Sequential edits to a minibinder against a BLUF domain-containing protein

The target was a BLUF domain-containing protein from Actinomycetes.

Target sequence: MPLSQLVYTSEARSLGVGGIQRILEQARAGNWRAKVTGVLIFDGTHFCQCLEGDREQVTALFCKIAADPRHARVCLVTVADVEERDFPNWSMGCVPSDSPDVQATLSEFRPTAEFDPEHLLSPSATALMKRMRDLQRTGIIQKLRR

Starting binder sequence: NNKKEKALKKFEEDFADFLGEIEFHLRVFLRLLRKYLENGESKKAIEKEVKEFLEILKKEFKDFIKIFREFVKVILQ

Here is the predicted structure of the unmutated complex.
Amino acid sequence: MPLSQLVYTSEARSLGVGGIQRILEQARAGNWRAKVTGVLIFDGTHFCQCLEGDREQVTALFCKIAADPRHARVCLVTVADVEERDFPNWSMGCVPSDSPDVQATLSEFRPTAEFDPEHLLSPSATALMKRMRDLQRTGIIQKLRR
Amino acid sequence: NNKKEKALKKFEEDFADFLGEIEFHLRVFLRLLRKYLENGESKKAIEKEVKEFLEILKKEFKDFIKIFREFVKVILQ
């Protein structure tokens, strides 16, 4: 039925490397069970995540995230209905925000070079997330084929 | 032959995803380590982060080795 895309931002509670990994592992397991796909950008402090899937499942996952004490300052950025998935084979991809390709792409959507999820404009949020995933995967594949 | 070409294409994607996961975890670790050093965190706190990072790497490589073995099985048929 209707597919929804939801983009939110949050601040990670002071978590170490293992804490971030545990959040990712739990998200991947939950997303897989709910047939939710998406992508996550993390800069060491802030999460920006796109969730896509069945409307009720995406909503339920967002509500769990908003109630999770490991996420602070949870802000809904956008919700949109879509006809097809942008991340169909990715239960939760991870994009490092500080790679040169990511930083260059971020500057196209904002006046500063720094990743700032609180100022991410709603109409471009999904386009940014899709482009981040495509840049990372395509760049590596091109290098492998050289 | 067509089966092997499909397997190679999938493996290229799987390897790219693996490298992306390694890069992500490394950048997260280095950023947190830099913050810990700037804040003067204890040696014990830093050792804990290093240990957790090494466990993440071990898991990622273990998972990738499984993917590689499946790819090789198809190629050697």

All structures and binding outcomes described here came from computed predictions, not from measurements.

Round 1. R31Y and L32A changed neighbouring residues in the binder's first helix. The starting design had no reliably modelled placement on the target, so neither Arg31 nor Leu32 had assignable partners. Introduced into this initial lead, the pair produced a loss in predicted binding and was dropped. The variant's placement was also uncertain, leaving the loss unexplained.

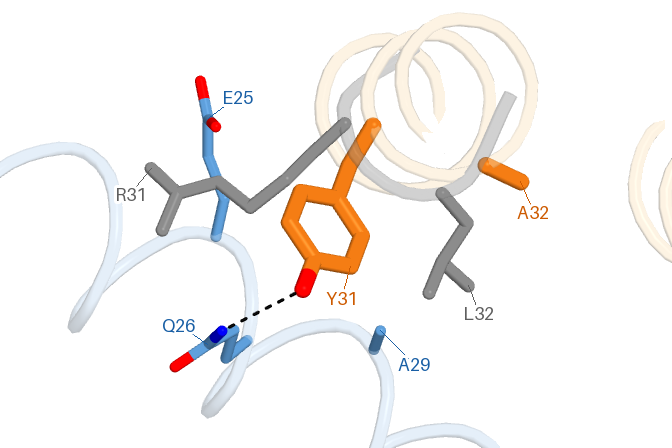
R31Y and L32A near target Glu25, Gln26 and Ala29, with the old binder overlaid on the new pose and old side chains gray, new ones orange and target residues blue. Each close-up shows one of several predicted models, with close polar atoms joined by dashes; the description keeps to bonds found in a majority of the models.

Round 2. E21R, E23R and V28A reversed two charges and trimmed a hydrophobic side chain in the first helix, all at positions without established contacts. Relative to the current lead, predicted affinity was lowered. No dependable pose emerged, and the effect could not be traced to any one edit.

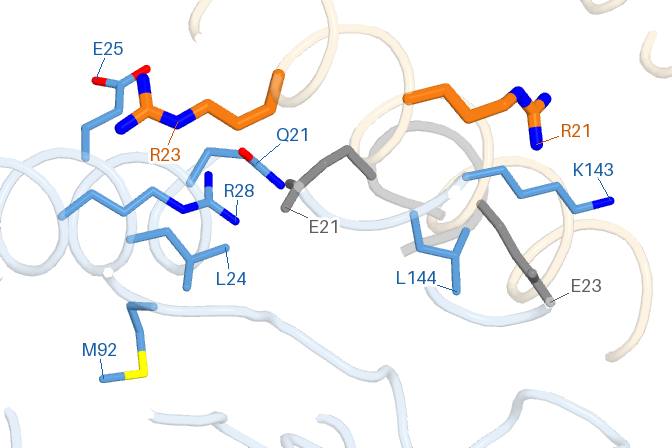
E21R and E23R with target Gln21, Leu24, Glu25 and Arg28.

Round 3. H25N placed a small amide in the first helix, and E49L removed a charge from the second. Neither original residue had a known partner. The combination amounted to a predicted downgrade to binding. The complex remained too ill-defined to suggest why.

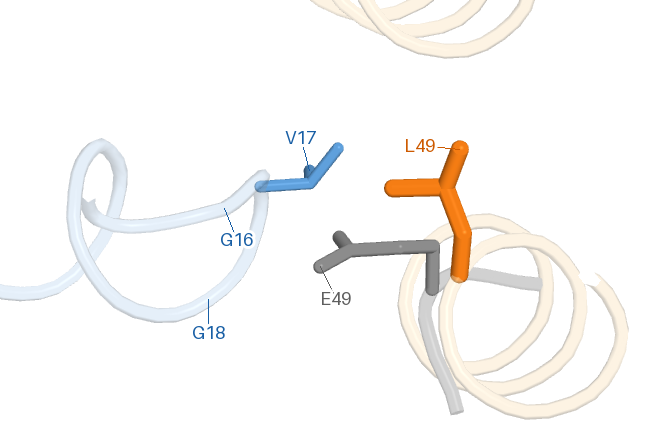
E49L with target Gly16, Val17 and Gly18.

Round 4. R27F exchanged a first-helix arginine, whose contacts were undetermined, for an aromatic ring. In this variant, the binder's modelled hold on the target was essentially unchanged. The added hydrophobic surface did not settle the pose, and Arg27 was kept.

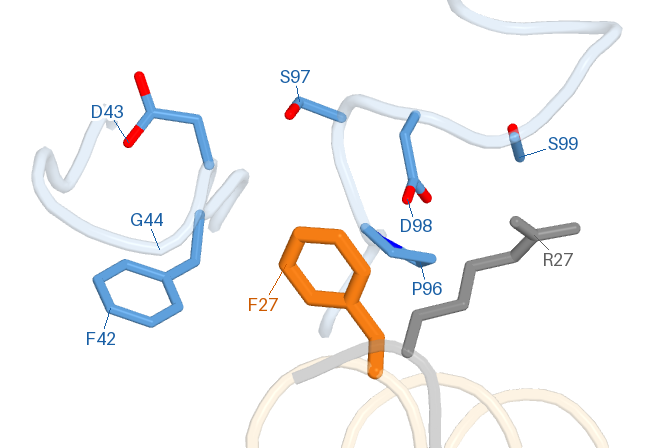
R27F with target Phe42, Pro96, Asp98 and Ser99.

Round 5. I56Y put a larger, hydroxyl-bearing ring in the second helix, where Ile56 had no assigned partner. As a result, predicted affinity was neither appreciably gained nor lost. Tyr56 could not be located reliably against the target and was not retained.

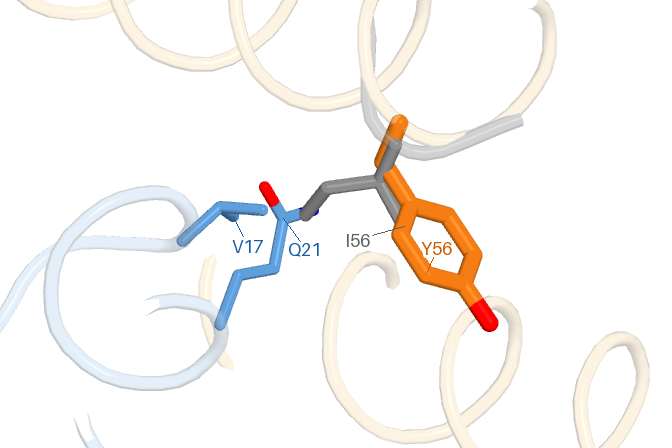
I56Y with target Val17 and Gln21.

Round 6. L32V shortened the binder's Leu32, still of unknown surroundings, while keeping it hydrophobic. Introduced into the current lead, it produced little net change in predicted binding. The binding mode stayed unresolved, and the starting design remained the lead.

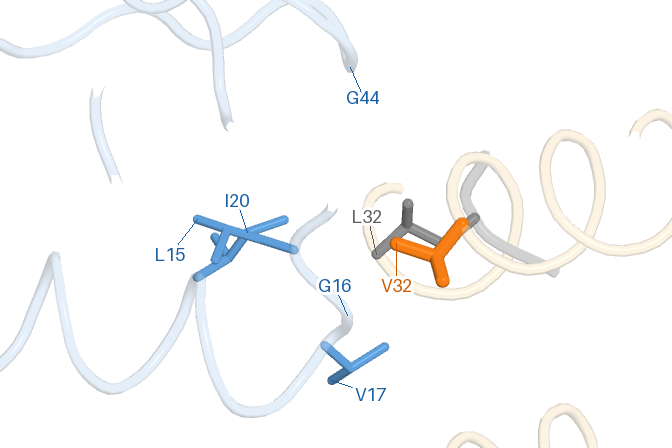
L32V with target Leu15, Gly16, Val17 and Ile20.

Round 7. A16K added a positive charge to the first helix, and K59Q removed one from the second, both at positions with no defined contacts. Relative to the current lead, computed affinity was about the same. Binder Lys16 rested against target Gln142, while binder Gln59 found no consistent partner. The lysine contact brought no evident net benefit, and neither edit was kept.

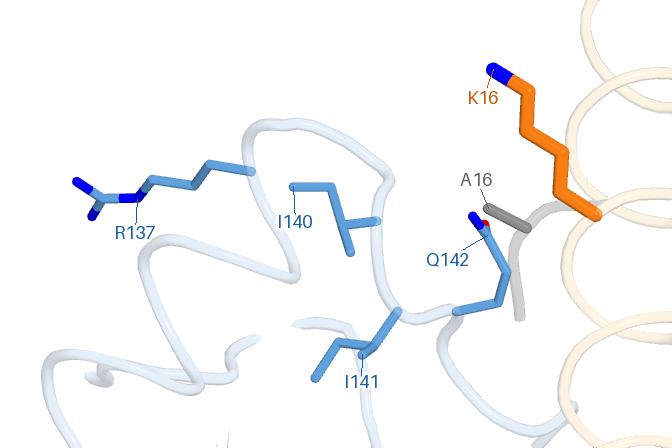
A16K with target Arg137, Ile140, Ile141 and Gln142.

Round 8. R27L replaced the binder's still unplaced Arg27 with an aliphatic side chain. This proved a roughly neutral edit for predicted binding. As with phenylalanine, no trustworthy pose appeared, suggesting that hydrophobicity here was not enough to anchor the binder.

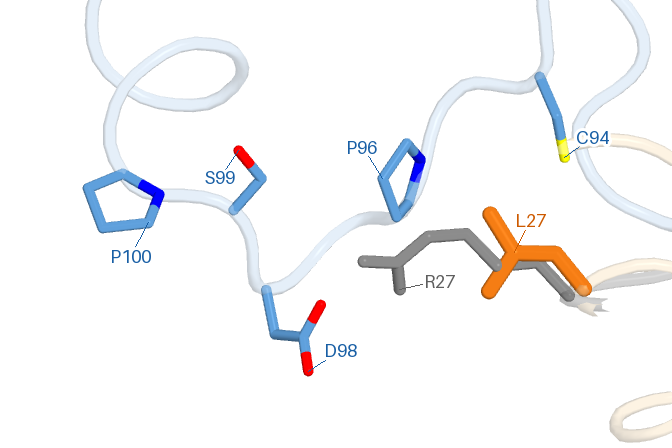
R27L with target Cys94, Pro96, Asp98 and Ser99.

Round 9. D17E and E21D altered the lengths of two acidic side chains in the first helix, and E49M made a second-helix position nonpolar. None of the original residues had identifiable partners. In this variant, the predicted hold on the target was about the same. The pose was again uncertain, and the lead stood.

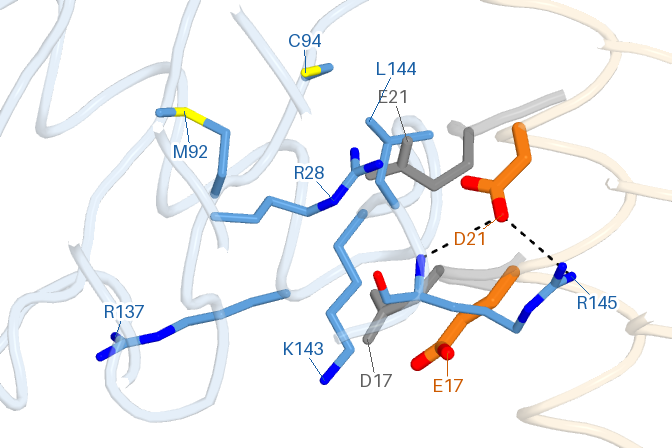
E21D and D17E with target Arg28, Met92, Cys94 and Arg137.

Round 10. H25F replaced a polar ring with a nonpolar one in the first helix, where His25 had no established contacts. As a result, a large amount of predicted affinity was gained, and the variant became the current lead. The binder now had a defined pose, with its Phe25 lying against Gln21 and Leu24 of a target helix. Phenylalanine probably suited this spot because it could cover the leucine and the methylene groups of the glutamine without burying polar atoms of its own.

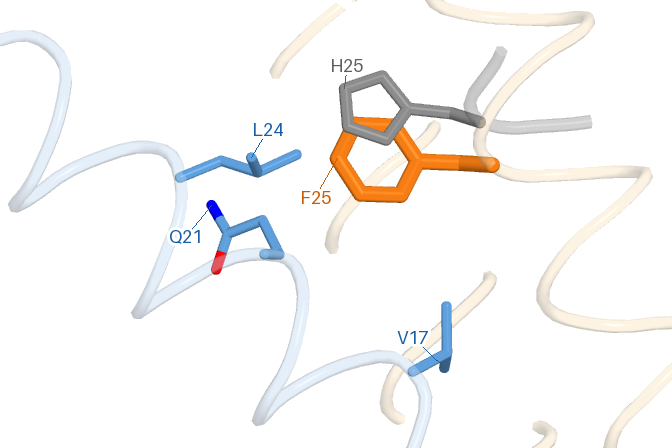
H25F with target Val17, Gln21 and Leu24.

Round 11. F24K was combined with the second-helix edits E52D and E60D. Binder Phe24 had sat among target Ile20 and Leu24, on a helix, and Phe42, Cys94, Val95 and Pro96, on strands. Binder Glu52 had touched target Gly18 and hydrogen-bonded to its backbone, whereas Glu60 had no persistent contact. Introduced into the current lead, the edits produced a large loss in predicted binding, and the pose became unreliable. Placing a charged lysine in a hydrophobic pocket was the likeliest cause, although that edit was not tested alone.

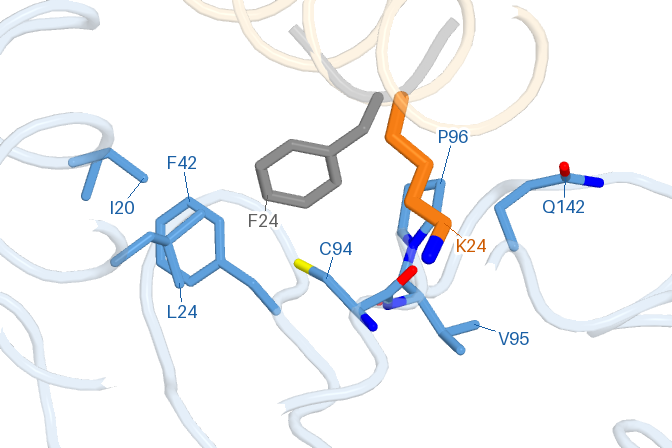
F24K, overlaid on the lead's pose, with target Ile20, Leu24, Phe42, Cys94 and Pro96.

Round 12. F24Y added a hydroxyl to the binder's pocket-filling ring, and F29W enlarged a first-helix residue that had contacted target Val17. Relative to the current lead, predicted affinity was sharply lowered, and no well-defined complex remained. The pocket may have tolerated a hydroxyl poorly, or tryptophan may have been too bulky; the paired edits could not distinguish these explanations.

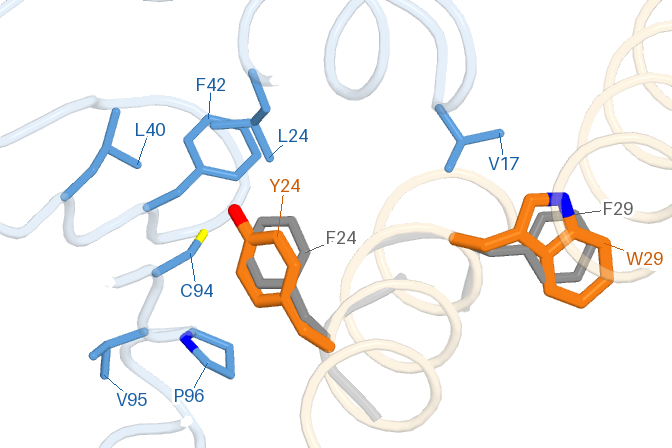
F24Y and F29W, overlaid on the lead's pose, with target Val17, Leu24, Phe42 and Cys94.

Round 13. R31F was paired with F64Y. Binder Arg31 had lain against Asp43 in a target loop and hydrogen-bonded to its backbone, while Phe64, in the second helix, had no steady partner. The pair was a predicted downgrade to binding. Binder Phe31 touched target Gly44 instead, and Tyr64 likewise made no lasting contact. Losing a positively charged hydrogen-bond donor beside an acidic loop plausibly contributed, though an indirect effect of Tyr64 was not excluded.

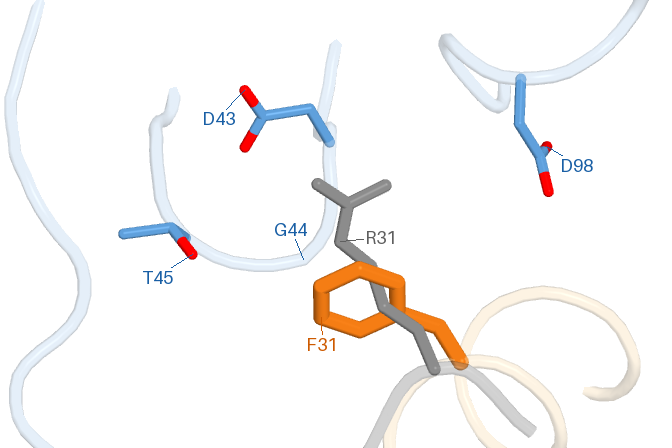
R31F with target Asp43, Gly44, Thr45 and Asp98.

Round 14. F24L, made alone, substituted a smaller hydrophobic side chain for the binder ring that lay between the target's helix and strands. In this variant, the modelled hold on the target was much weaker. Binder Leu24 reached only target Phe42 and Met92, and the pose shifted. Binder Val28 left target Phe42, and binder Arg31 lost its hydrogen bond and packing with Asp43. New contacts from binder Glu12, Glu21 and Phe25 to target Ile141, Met92 and Ile20, respectively, did not compensate. The pocket apparently needed the size and flat shape of phenylalanine as well as its hydrophobicity.

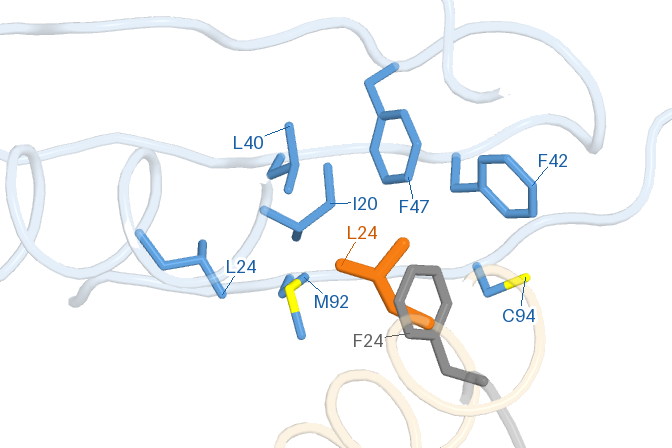
F24L with target Ile20, Leu24, Phe42, Met92 and Cys94.

Round 15. E52D and I67L were conservative edits in the second helix. Binder Glu52 had hydrogen-bonded to the backbone of target Gly18, and Ile67 had no regular target contact. As a result of the pair, predicted affinity was gained, and both edits entered the current lead. Binder Asp52 only grazed target Val17 and Gly18, Leu67 had no steady partner, and binder Arg31 additionally met target Gly44. These contacts did not readily explain the gain. However, E52D had also been present in round 11, so this result strengthened the suspicion that F24K drove that loss.

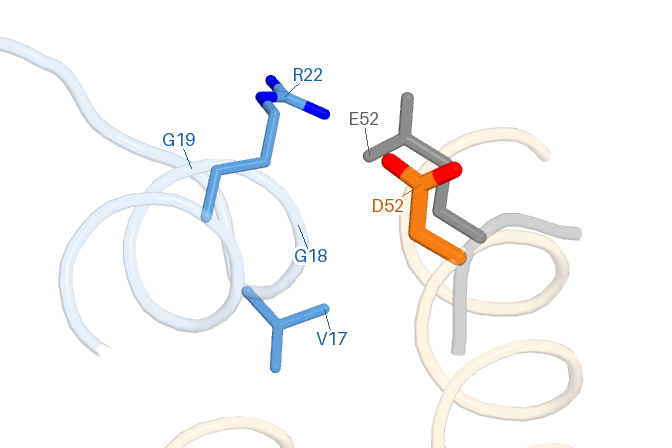
E52D with target Val17, Gly18, Gly19 and Arg22.

Round 16. E21D, F25L and R27F were made together in the first helix. Binder Glu21 had formed a salt bridge with target Arg28, and Phe25 had covered target Gln21 and Leu24. Binder Arg27 had lain along target Pro96, Asp98 and Ser99, making a salt bridge and a backbone hydrogen bond with Asp98. Introduced into the current lead, the set produced a large loss in predicted binding.

Binder Asp21 kept the salt bridge, but Leu25 merely brushed target Val17 and Gln21. Binder Phe27 touched target Phe42, Pro96 and Asp98 without the polar bonds. Target Ile20 met binder Val28 instead of Phe24, and binder Arg31 lost its packing against Asp43. Poorer coverage at position 25 and lost polar bonds at position 27 were both plausible causes. R27F had been neutral in round 4, but there had been no defined interface to disrupt then.

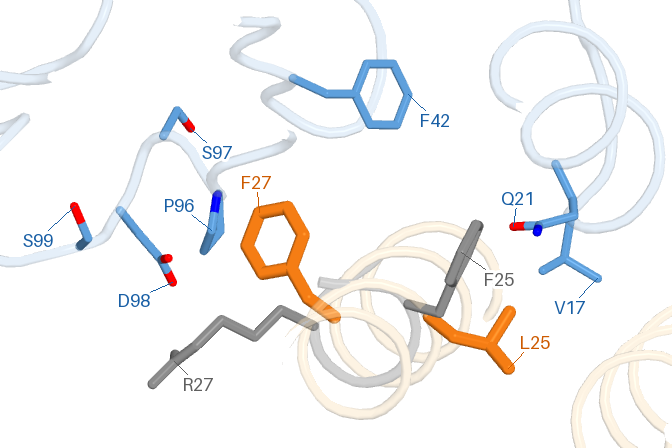
R27F and F25L with target Val17, Gln21, Phe42, Pro96 and Asp98.

Round 17. F15Y and E21D altered first-helix residues that had touched target Leu144 and paired with target Arg28, respectively. Relative to the current lead, predicted affinity was neither clearly raised nor lowered, and the edits were not kept. Binder Tyr15 contacted target Ile140 as well as Leu144, and Asp21 preserved the salt bridge. Binder Glu12 and Ala16 also reached target Arg145 and Arg137, respectively. The shorter acid seemed adequate, making E21D an unlikely source of the preceding loss.

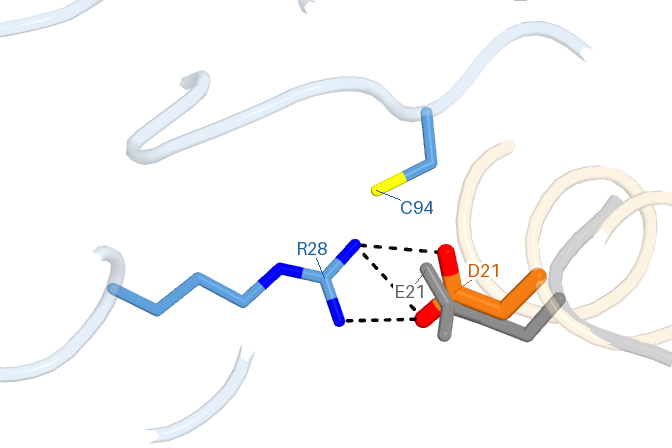
E21D with target Arg28 and Cys94.

Round 18. E21D was combined with L32N and L57V. Binder Glu21 had paired with target Arg28, Leu32 had rested on target Gly16 and Val17, and Leu57, in the second helix, had no stable partner. The combination was a predicted upgrade to binding and was carried forward. Binder Asp21 retained the salt bridge, Asn32 only skimmed target Leu15, Gly16 and Val17, and Val57 made no steady contact. Binder Phe25 and Glu49 gained contact with target Val17, and binder Glu12 with target Arg145, while binder Lys35 lost a hydrogen bond to target Thr45. Closer seating around Val17 may have helped, but no single edit could be credited.

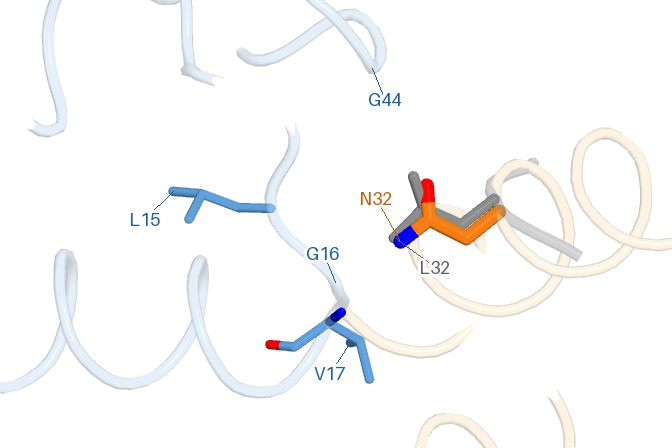
L32N with target Leu15, Gly16, Val17 and Gly44.

The round 18 design was the best overall, carrying E21D, H25F, L32N, E52D, L57V and I67L. Its interface was confidently modelled, and its predicted binding far exceeded that of the start.

Final binder sequence: NNKKEKALKKFEEDFADFLGDIEFFLRVFLRNLRKYLENGESKKAIEKEVKDFLEIVKKEFKDFIKLFREFVKVILQ

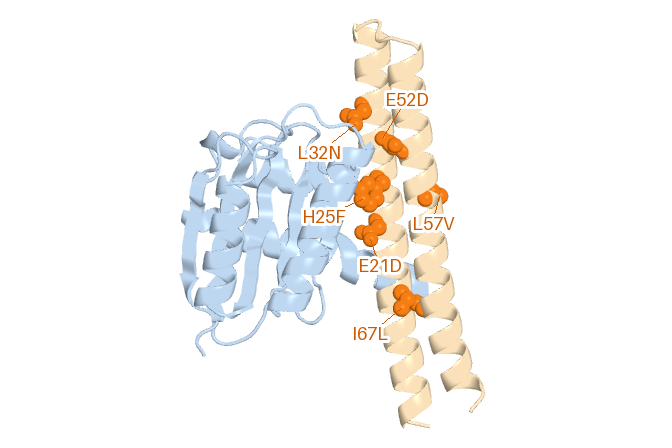
The final complex, with the target pale blue, the binder pale orange and side chains that differ from the start as orange spheres.

The predictions favored a hydrophobic centre built on the binder's first helix. Phe24 filled the pocket between the target's helix and strands, Phe25 covered target Val17, Gln21 and Leu24, and Val28 met target Val17 and Phe42. The phenylalanines had the firmest support, since single edits at each position had large effects. Binder Phe15, Ala16 and Leu19 extended the nonpolar surface to target Ile140 and Leu144.

Around this centre, the models favored complementary polar groups. Binder Arg27 and Arg31 donated hydrogen bonds to the loop backbones at target Asp98 and Asp43. Binder Glu12, Asp17 and Asp21 paired with target Arg145, Arg137 and Arg28, respectively, with either acid serving at position 21. From the second helix, Glu49 hydrogen-bonded to the backbone of target Val17, Ile56 touched target Val17 and Gln21, and Lys59 paired with target Glu25. Binder Lys48 lay near the like-charged target Arg22, a possible liability that went untested.

The predictions argued most clearly against leucine at binder position 24 and histidine at 25. With less certainty, because other edits accompanied them, they also disfavored lysine or tyrosine at 24, leucine at 25, tryptophan at 29, and phenylalanine in place of Arg27 or Arg31 once the interface had formed.